The target was a Sel1 repeat family protein from Pseudomonadota.

Target sequence: MLTSVENQLPLPTAESTGDELFKMGLLYSTGQGGAPLDYVSAHMMFNLAAMRGSVEAKVYRKELSQEMASDEVAEAQRQAREWLAHG

Starting antibody Fv, numbered sequentially along each chain: VH: QVQLQQSGPGLVKPSQTLSLTCAISGDSVSNSYNEWNWIRQSPSRGLEWLGRIYRSSSWKNDYALSVKSRITINPDTSKNQFSLQLNSVTPEDTAVYYCARDNWDGIELKTIWGQGTLVTVSS VL: DIQMTQSPSSLSASVGDRVTITCRASQTVGLLLAWYQQKPGKAPKLLIYAANSLQSGVPSRFSGSGSGTDFTLTISSLQPEDFATYYCQQQQGRPTFGQGTKVEIK

Computed backbone of the complex, before any changes:
């Protein structure tokens, strides 16, 4: 059991690859694969993926930002930064 | 290109309020991607982060514990500025004061600092 | 607040030397550690963020390592423009700086 909440994907770890994080971002951005539709979580995952080398995540992050309020994008960026404190 | 222009008096008497302003060009103080900081530097204490404000769903602030009882940082959206007020100053508050913008674009941290303002607290 | 202790407080080095500066946090900060360079009369300049990520435009001779409480800045081959004071800063919650390390010409 990776989480106690059925509509969330597993949390990123220090071992999560850019490609794995990118795929998690796609699932949140579409509400598929057991993930809720959640643009803030999707953007957070694309941020982490891009930091770990995902070129696609940079593109998808930019495109998704066009569908988000600026304070939602800023929140996603702060959440990604928070994960760095735990890595 | 984003620039930070500092202004304010360089001499303040003990027990009075130190007031500085940081004017922003090339960006908005209300831009939620940014955090707006004040930092000071003195020979005795080195670099000290004093506090920050940022716009989320509302204005948020964090202050260093050492000055929390005396500090206020405010935005001024109509002038595109943010300010520092430090009450009840002593000579130990003598320092070069910097304003700074932190921008985290999700991949890279970018920082921009003002040029610094020497503030001397002396009778 | 999290206290940051740098070592050494100062060092003398020659051009071409490998320079290592350490920074210890009083509690874990994960990867949220930055390194700044400051030259006299100027504001600090960000070199490294997230412990080991180089800021754009920073020469590759600068590198950072560590996580948690122990961090290192390394300059692989010191250049004339690298004589400066270096500060670590933890960025978890309320940021705090180390006391600085002055790198001087031997």
């Amino acid at each position: 059991m990776l989480t106690s909440v059925e509509n969330q994907l597993p949390l990123p770890t220090a071992e999560s690859t850019g490609d794995e994080l990118f795929k998690m971002g796609l699932l949140y951005s579409t509400g598929q694969g057991g993930a809720p539709l959640d643009y803030v979580s999707a953007h957070m995952m694309f941020n982490l993926a891009a930091m770990r080398g995902s070129v696609e995540a940079k593109v998808y992050r930019k495109e998704l930002s066009q569908e988000m309020a600026s304070d939602e994008v800023a929140e996603a960026q702060r959440q990604a930064r928070e994960w760095l404190a735990h890595g | 290109q984003v620039q930070l222009q500092q202004s304010g008096p360089g001499l303040v008497k003990p027990s009075q309020t130190l007031s500085l302003t940081c004017a922003i060009s090339g960006d908005s103080v209300s831009n939620s991607y940014n955090e707006w900081n004040w930092i000071r530097q003195s020979p005795s204490r080195g670099l000290e982060w004093l506090g920050r404000i940022y716009r989320s769903s509302s204005w948020k602030n964090d202050y260093a514990l050492s000055v929390k009882s005396r500090i206020t940082i405010n935005p001024d959206t109509s002038k595109n500025q943010f300010s520092l007020q430090l009450n009840s100053v002593t000579p130990e508050d003598t320092a070069v004061y910097y304003c700074a913008r932190d921008n985290w674009d999700g991949i890279e941290l970018k920082t921009i600092w003002g040029q610094g303002t020497l503030v001397t607290v002396s009778s | 607040d999290i206290q940051m202790t740098q070592s050494p407080s100062s060092l003398s080095a020659s051009v071409g030397d490998r320079v290592t500066i350490t920074c210890r946090a009083s509690q874990t900060v994960g990867l949220l550690l930055a390194w700044y360079q400051q030259k006299p009369g100027k504001a600090p300049k960000l070199l490294i963020y997230a412990a080991n990520s180089l800021q754009s435009g920073v020469p590759s001779r600068f590198s950072g390592s560590g996580s948690g409480t122990d961090f290192t800045l390394t300059i692989s081959s010191l250049q004339p423009e690298d004589f400066a004071t270096y500060y670590c800063q933890q960025q978890q919650g309320r940021p705090t700086f180390g006391q600085g390390t002055k790198v001087e010409i031997k």

All structures and binding effects described here were computed, not measured.

## Mutant 1: heavy-chain I107L

Heavy-chain Ile107, in CDR-H3, rested against target Ala50, Lys58 and Arg61. Upon I107L, the complex was predicted to form more readily, and this mutant became the current lead. The leucine instead met target Asn47, Met51, Ala80, Arg81 and Leu84, a more hydrophobic patch that its shape probably suited. Light-chain Gln92 gained a hydrogen bond to target His86, while heavy-chain Trp104 and Asp105 gave up some contacts.

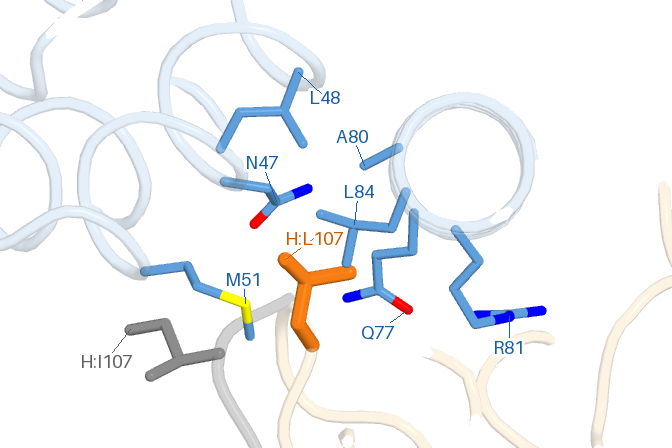
Heavy-chain I107L, with the old side chain in gray, the new in orange, and target residues including Met51, Ala80 and Leu84 in blue. Each close-up shows one of several predicted models, with close polar atoms joined by dashes; the text goes by what most predictions agree on, which may be fewer bonds.

## Mutant 2: heavy-chain G106L

Heavy-chain Gly106, in CDR-H3, only grazed target Asn47, Arg61 and Gln77. G106L was worth a look, because it impaired predicted binding relative to the current lead. The new leucine reached target Met51, Ala80 and Leu84, but heavy-chain Leu107 lost target Asn47 and Ala80. The two leucines may have competed for one patch.

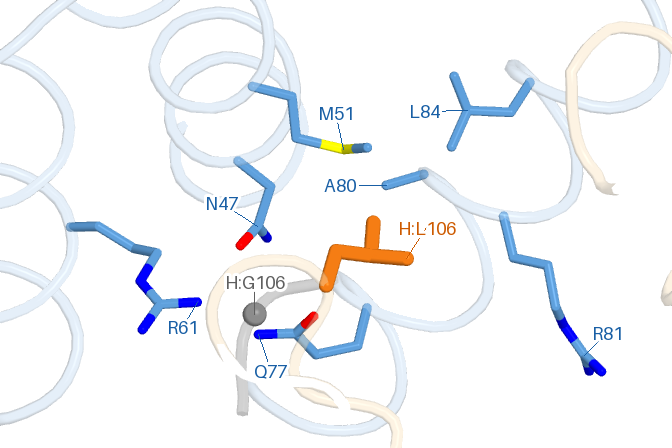
Heavy-chain G106L beside target Met51, Gln77, Ala80 and Leu84.

## Mutant 3: heavy-chain L107K + light-chain L31V

Heavy-chain Leu107 occupied the patch around target Met51, and light-chain Leu31, in CDR-L1, shared a backbone hydrogen bond with target Leu84. The outcome of L107K + L31V was a large loss of predicted binding. No reliable pose emerged. A charge in the hydrophobic patch was a plausible cause, although neither change was tested alone.

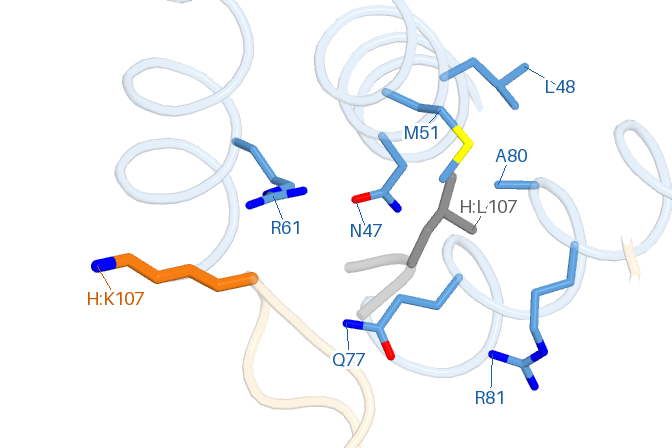
Heavy-chain L107K, laid onto the earlier design's pose, near target Asn47, Met51 and Ala80.

## Mutant 4: heavy-chain Y33K

Heavy-chain Tyr33, in CDR-H1, lay against target Ser70 and Val73. Upon Y33K, the modelled complex formed less readily. Its geometry was uncertain, but a flexible, charged lysine probably covered the target valine less well than a ring.

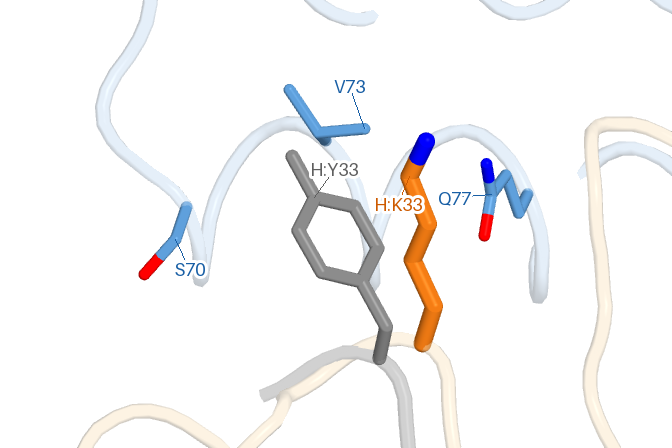
Heavy-chain Y33K with target Ser70, Val73 and Gln77.

## Mutant 5: heavy-chain L107Q

Heavy-chain Leu107 touched target Met51, Ala80 and Leu84, among others. L107Q was informative, because on its own it severely impaired predicted binding. The antibody could not be placed with confidence. Glutamine is close to leucine in size but polar, which suggested that the site needed a hydrophobic side chain.

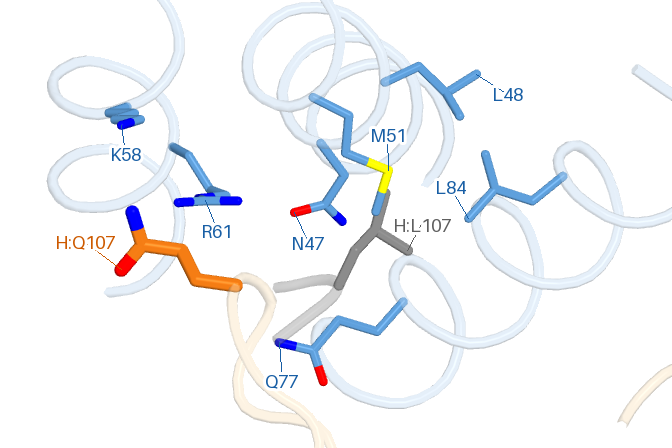
Heavy-chain L107Q near target Asn47, Met51 and Leu84.

## Mutant 6: heavy-chain S32Y + W104S

Heavy-chain Ser32, in CDR-H1, contacted target Ser70 and Asp71, while heavy-chain Trp104, in CDR-H3, leaned on target Arg81. The outcome of S32Y + W104S was a steep loss of computed binding, with no dependable pose. Removing the indole from the arginine, crowding CDR-H1 with tyrosine, or both could have been responsible.

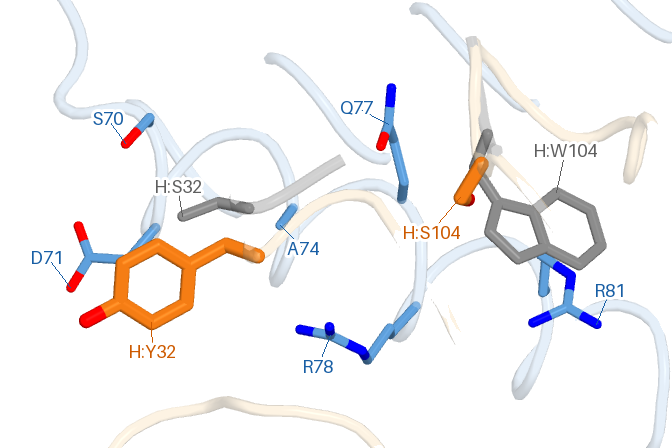
Heavy-chain S32Y + W104S with target Ser70, Asp71 and Arg81.

## Mutant 7: heavy-chain S56M + light-chain L32E

Heavy-chain Ser56, in CDR-H2, scarcely reached target Asp71, whereas light-chain Leu32, in CDR-L1, packed against target Arg81, Leu84 and Ala85. Upon S56M + L32E, the complex was predicted to form far less readily. The pose was unresolved. Glutamate may have been a poor match for this partly nonpolar surface despite the arginine, though the methionine could also have contributed.

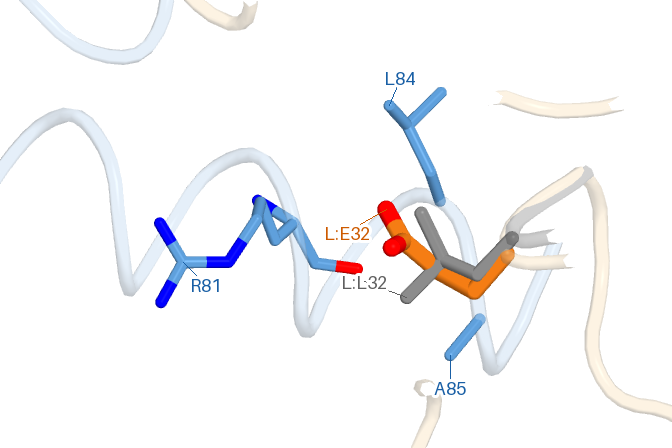
Light-chain L32E beside target Arg81, Leu84 and Ala85.

## Mutant 8: heavy-chain S57V + L107G

Heavy-chain Ser57, in CDR-H2, made a backbone hydrogen bond to target Asp71, and heavy-chain Leu107 covered the target's Met51 patch. S57V + L107G deserved attention, because it greatly impaired modelled binding. No trustworthy pose was found. Glycine presumably left the patch bare and loosened the loop, but its effect was not separated from the valine's.

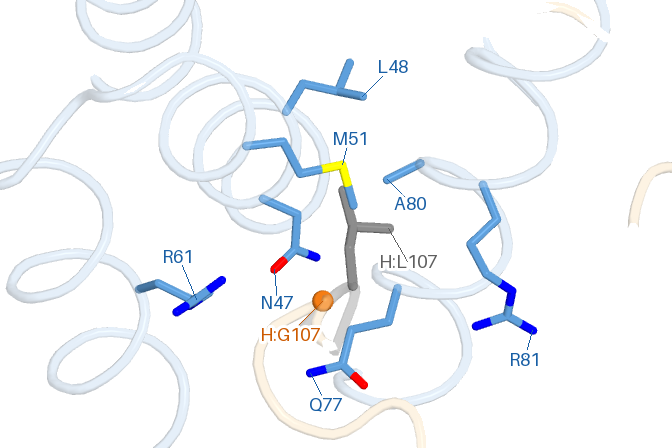
Heavy-chain L107G with target Asn47, Met51 and Ala80.

## Mutant 9: heavy-chain N34Q + light-chain L32D

Heavy-chain Asn34, in CDR-H1, brushed target Arg78, and light-chain Leu32 sat on target Arg81, Leu84 and Ala85. The outcome of N34Q + L32D was a large predicted loss of binding, without a settled pose. As in mutant 7, an acid replacing this leucine may have cost nonpolar packing, but again a second change clouded the cause.

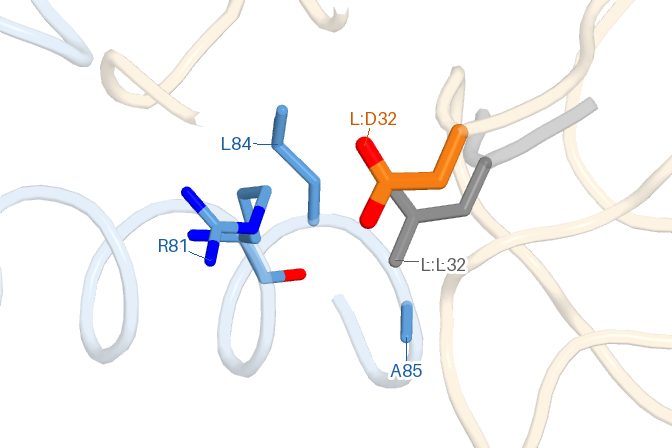
Light-chain L32D, laid onto the earlier design's pose, beside target Arg81, Leu84 and Ala85.

## Mutant 10: heavy-chain G106V + L107Q

Heavy-chain Gly106 made only marginal contact, while heavy-chain Leu107 held the patch around target Met51. Upon G106V + L107Q, the computed complex formed much less readily. Contacts could not be assigned reliably. L107Q alone had done similar harm, and the adjacent valine evidently did not rescue it.

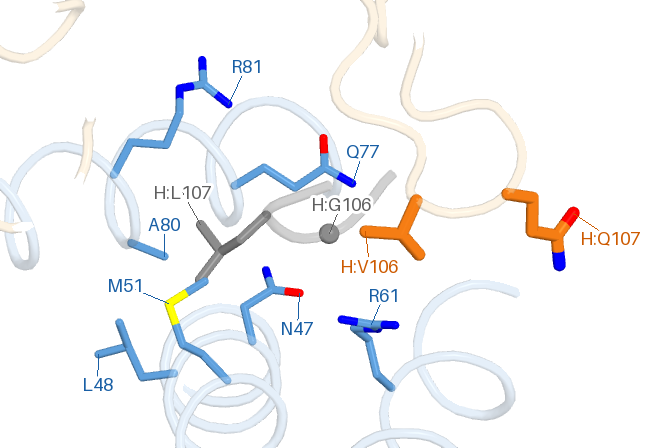
Heavy-chain G106V + L107Q, laid onto the earlier design's pose, near target Asn47, Met51 and Gln77.

## Mutant 11: heavy-chain Y33W

The ring of heavy-chain Tyr33 met target Ser70 and Val73. Y33W was worth noting, because it impaired predicted binding despite remaining aromatic. Tryptophan still touched target Val73 and formed a hydrogen bond to target Ser70, so the contacts did not explain the loss.

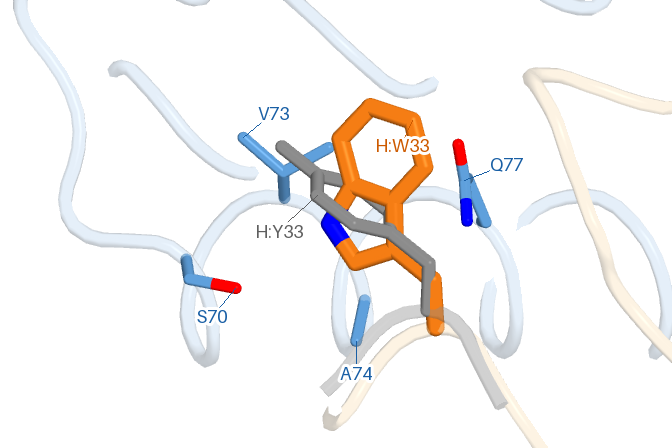
Heavy-chain Y33W with target Ser70, Val73 and Ala74.

## Mutant 12: heavy-chain G106Q + light-chain G30Y

Heavy-chain Gly106 lay just within reach of the target, and light-chain Gly30, in CDR-L1, bonded backbone to backbone with target Ala85. The outcome of G106Q + G30Y was a major loss of modelled binding. No credible pose resulted. Tyrosine may have obstructed the close backbone approach, or glutamine may have been too polar for the nearby patch.

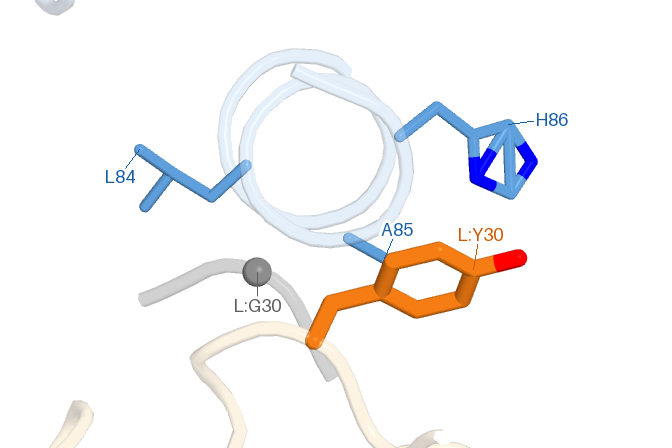
Light-chain G30Y near target Leu84, Ala85 and His86.

## Mutant 13: heavy-chain G106F + light-chain S53N

Heavy-chain Gly106 skimmed target Asn47, Arg61 and Gln77, and light-chain Ser53, in CDR-L2, had no consistent target contact. Upon G106F + S53N, the complex was predicted to form far more readily, and both changes joined I107L in the current lead.

The phenylalanine nestled among target Asn47, Met51, Gln77, Ala80, Arg81 and Leu84, with backbone hydrogen bonds to Gln77 and Arg81. Heavy-chain Tyr33 added target Ala74, and heavy-chain Asp105 gained a hydrogen bond to target Gln77. Light-chain Leu31 lost its backbone bond, and heavy-chain Leu107 again ceded target Asn47 and Ala80. Unlike the leucine of mutant 2, the broad ring perhaps filled the patch well enough to repay that displacement. Light-chain Asn53 made no steady contact, so G106F was the likelier cause, although it was not isolated.

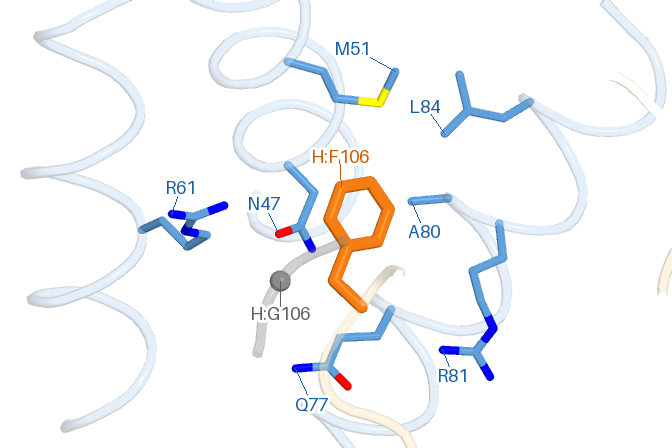
Heavy-chain G106F among target Asn47, Met51, Gln77, Ala80, Arg81 and Leu84.

## Mutant 14: heavy-chain S56K + W104F

In the current lead, heavy-chain Ser56 hydrogen-bonded to target Glu75, and heavy-chain Trp104 rested on target Arg81. S56K + W104F merited a look, because it sharply impaired computed binding. The pose became uncertain. With mutant 6, this hinted that the arginine favored the large indole, although tryptophan was never replaced alone.

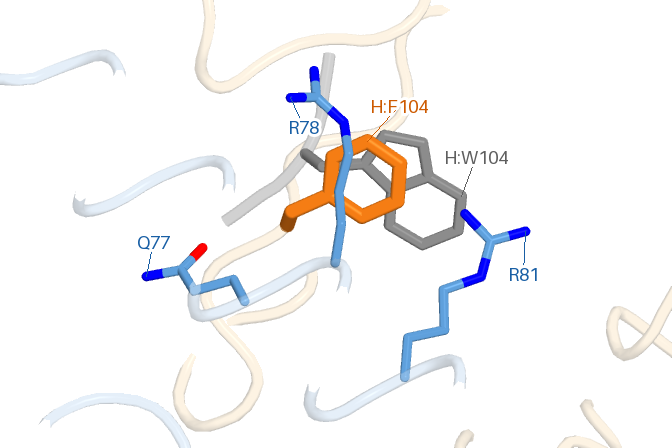
Heavy-chain W104F with target Gln77, Arg78 and Arg81.

## Mutant 15: heavy-chain S32K

Heavy-chain Ser32 touched target Asp71 and made a backbone hydrogen bond to target Arg78. The outcome of S32K was a large loss of predicted binding. Lysine kept both contacts, so these did not explain the result. However, light-chain Leu32 and Gln92 lost their packing against target Arg81 and His86, respectively, possibly because the longer side chain shifted the whole interface.

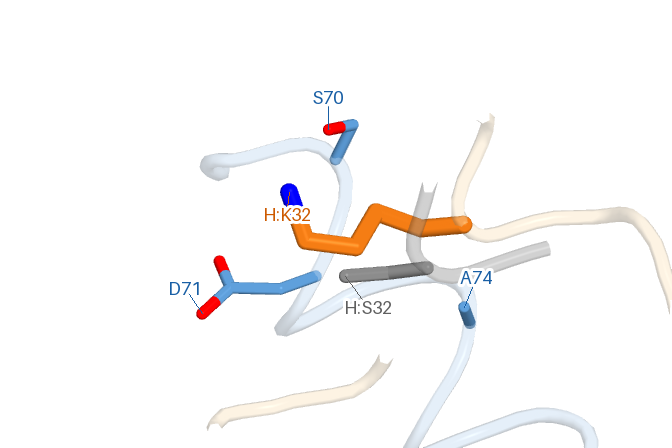
Heavy-chain S32K beside target Ser70, Asp71 and Ala74.

## Mutant 16: heavy-chain S56Y + light-chain Q92P

Heavy-chain Ser56 hydrogen-bonded to target Glu75. Light-chain Gln92, in CDR-L3, touched target Ala85 and His86 and hydrogen-bonded to the latter. Upon S56Y + Q92P, the modelled complex formed more readily, and this mutant became the current lead.

Tyrosine spread across target Asp71, Glu72 and Glu75, while proline kept the glutamine's packing. Both original hydrogen bonds disappeared, as did that of heavy-chain Ser32, but heavy-chain Ser57 and light-chain Gly93 gained backbone bonds to target Asp71 and Glu82, respectively. Broader packing, a stiffer CDR-L3, or both may have helped.

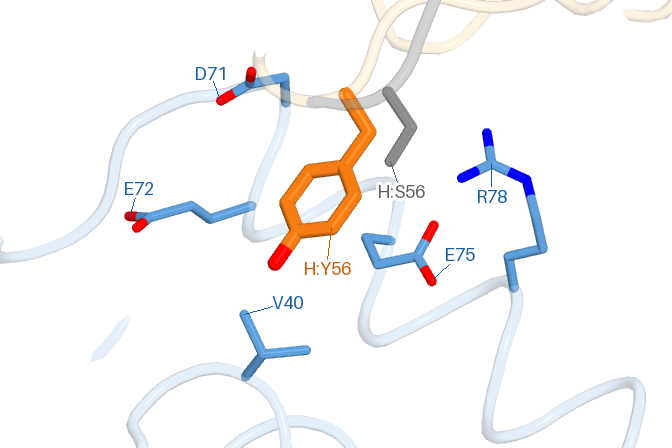
Heavy-chain S56Y with target Asp71, Glu72 and Glu75.

## Final design and target preferences

Mutant 16 was the best design overall, carrying heavy-chain S56Y + G106F + I107L and light-chain S53N + Q92P. It was predicted to bind far better than the starting antibody, through a confidently modelled interface.

Final sequence: VH: QVQLQQSGPGLVKPSQTLSLTCAISGDSVSNSYNEWNWIRQSPSRGLEWLGRIYRYSSWKNDYALSVKSRITINPDTSKNQFSLQLNSVTPEDTAVYYCARDNWDFLELKTIWGQGTLVTVSS VL: DIQMTQSPSSLSASVGDRVTITCRASQTVGLLLAWYQQKPGKAPKLLIYAANNLQSGVPSRFSGSGSGTDFTLTISSLQPEDFATYYCQQQPGRPTFGQGTKVEIK

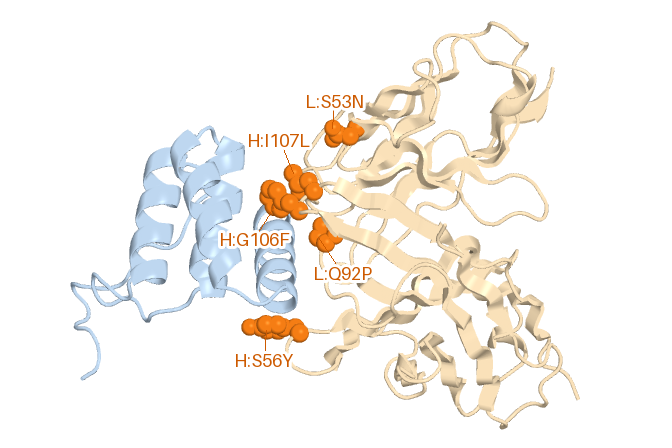
The final complex, with the target in pale blue, the antibody in pale orange and side chains that differ from the start as orange spheres.

The predictions favored hydrophobic CDR-H3 side chains on the target patch of Met51, Ala80 and Leu84, best supplied by heavy-chain Phe106 with Leu107 alongside. Target Arg81 was flanked by heavy-chain Trp104 and light-chain Leu32. Salt bridges, which no change probed, joined heavy-chain Glu35 to target Arg78 and Arg81, and heavy-chain Arg55 to target Asp71. Near target Ser70 to Glu75, the favored heavy-chain residues were a small Ser32 and aromatic Tyr33 and Tyr56. Near target Ala85 and His86, a compact light-chain Pro92 fitted.

The predictions disfavored glutamine at heavy-chain 107, leucine at 106, lysine at 32, and lysine or tryptophan at 33. Less certainly, paired changes argued against acids at light-chain 32, bulk at light-chain 30 and replacing heavy-chain Trp104. Overall, well-fitted packing was favored, whereas every mutant that added a charge was predicted to bind worse, even when an opposite charge lay nearby on the target.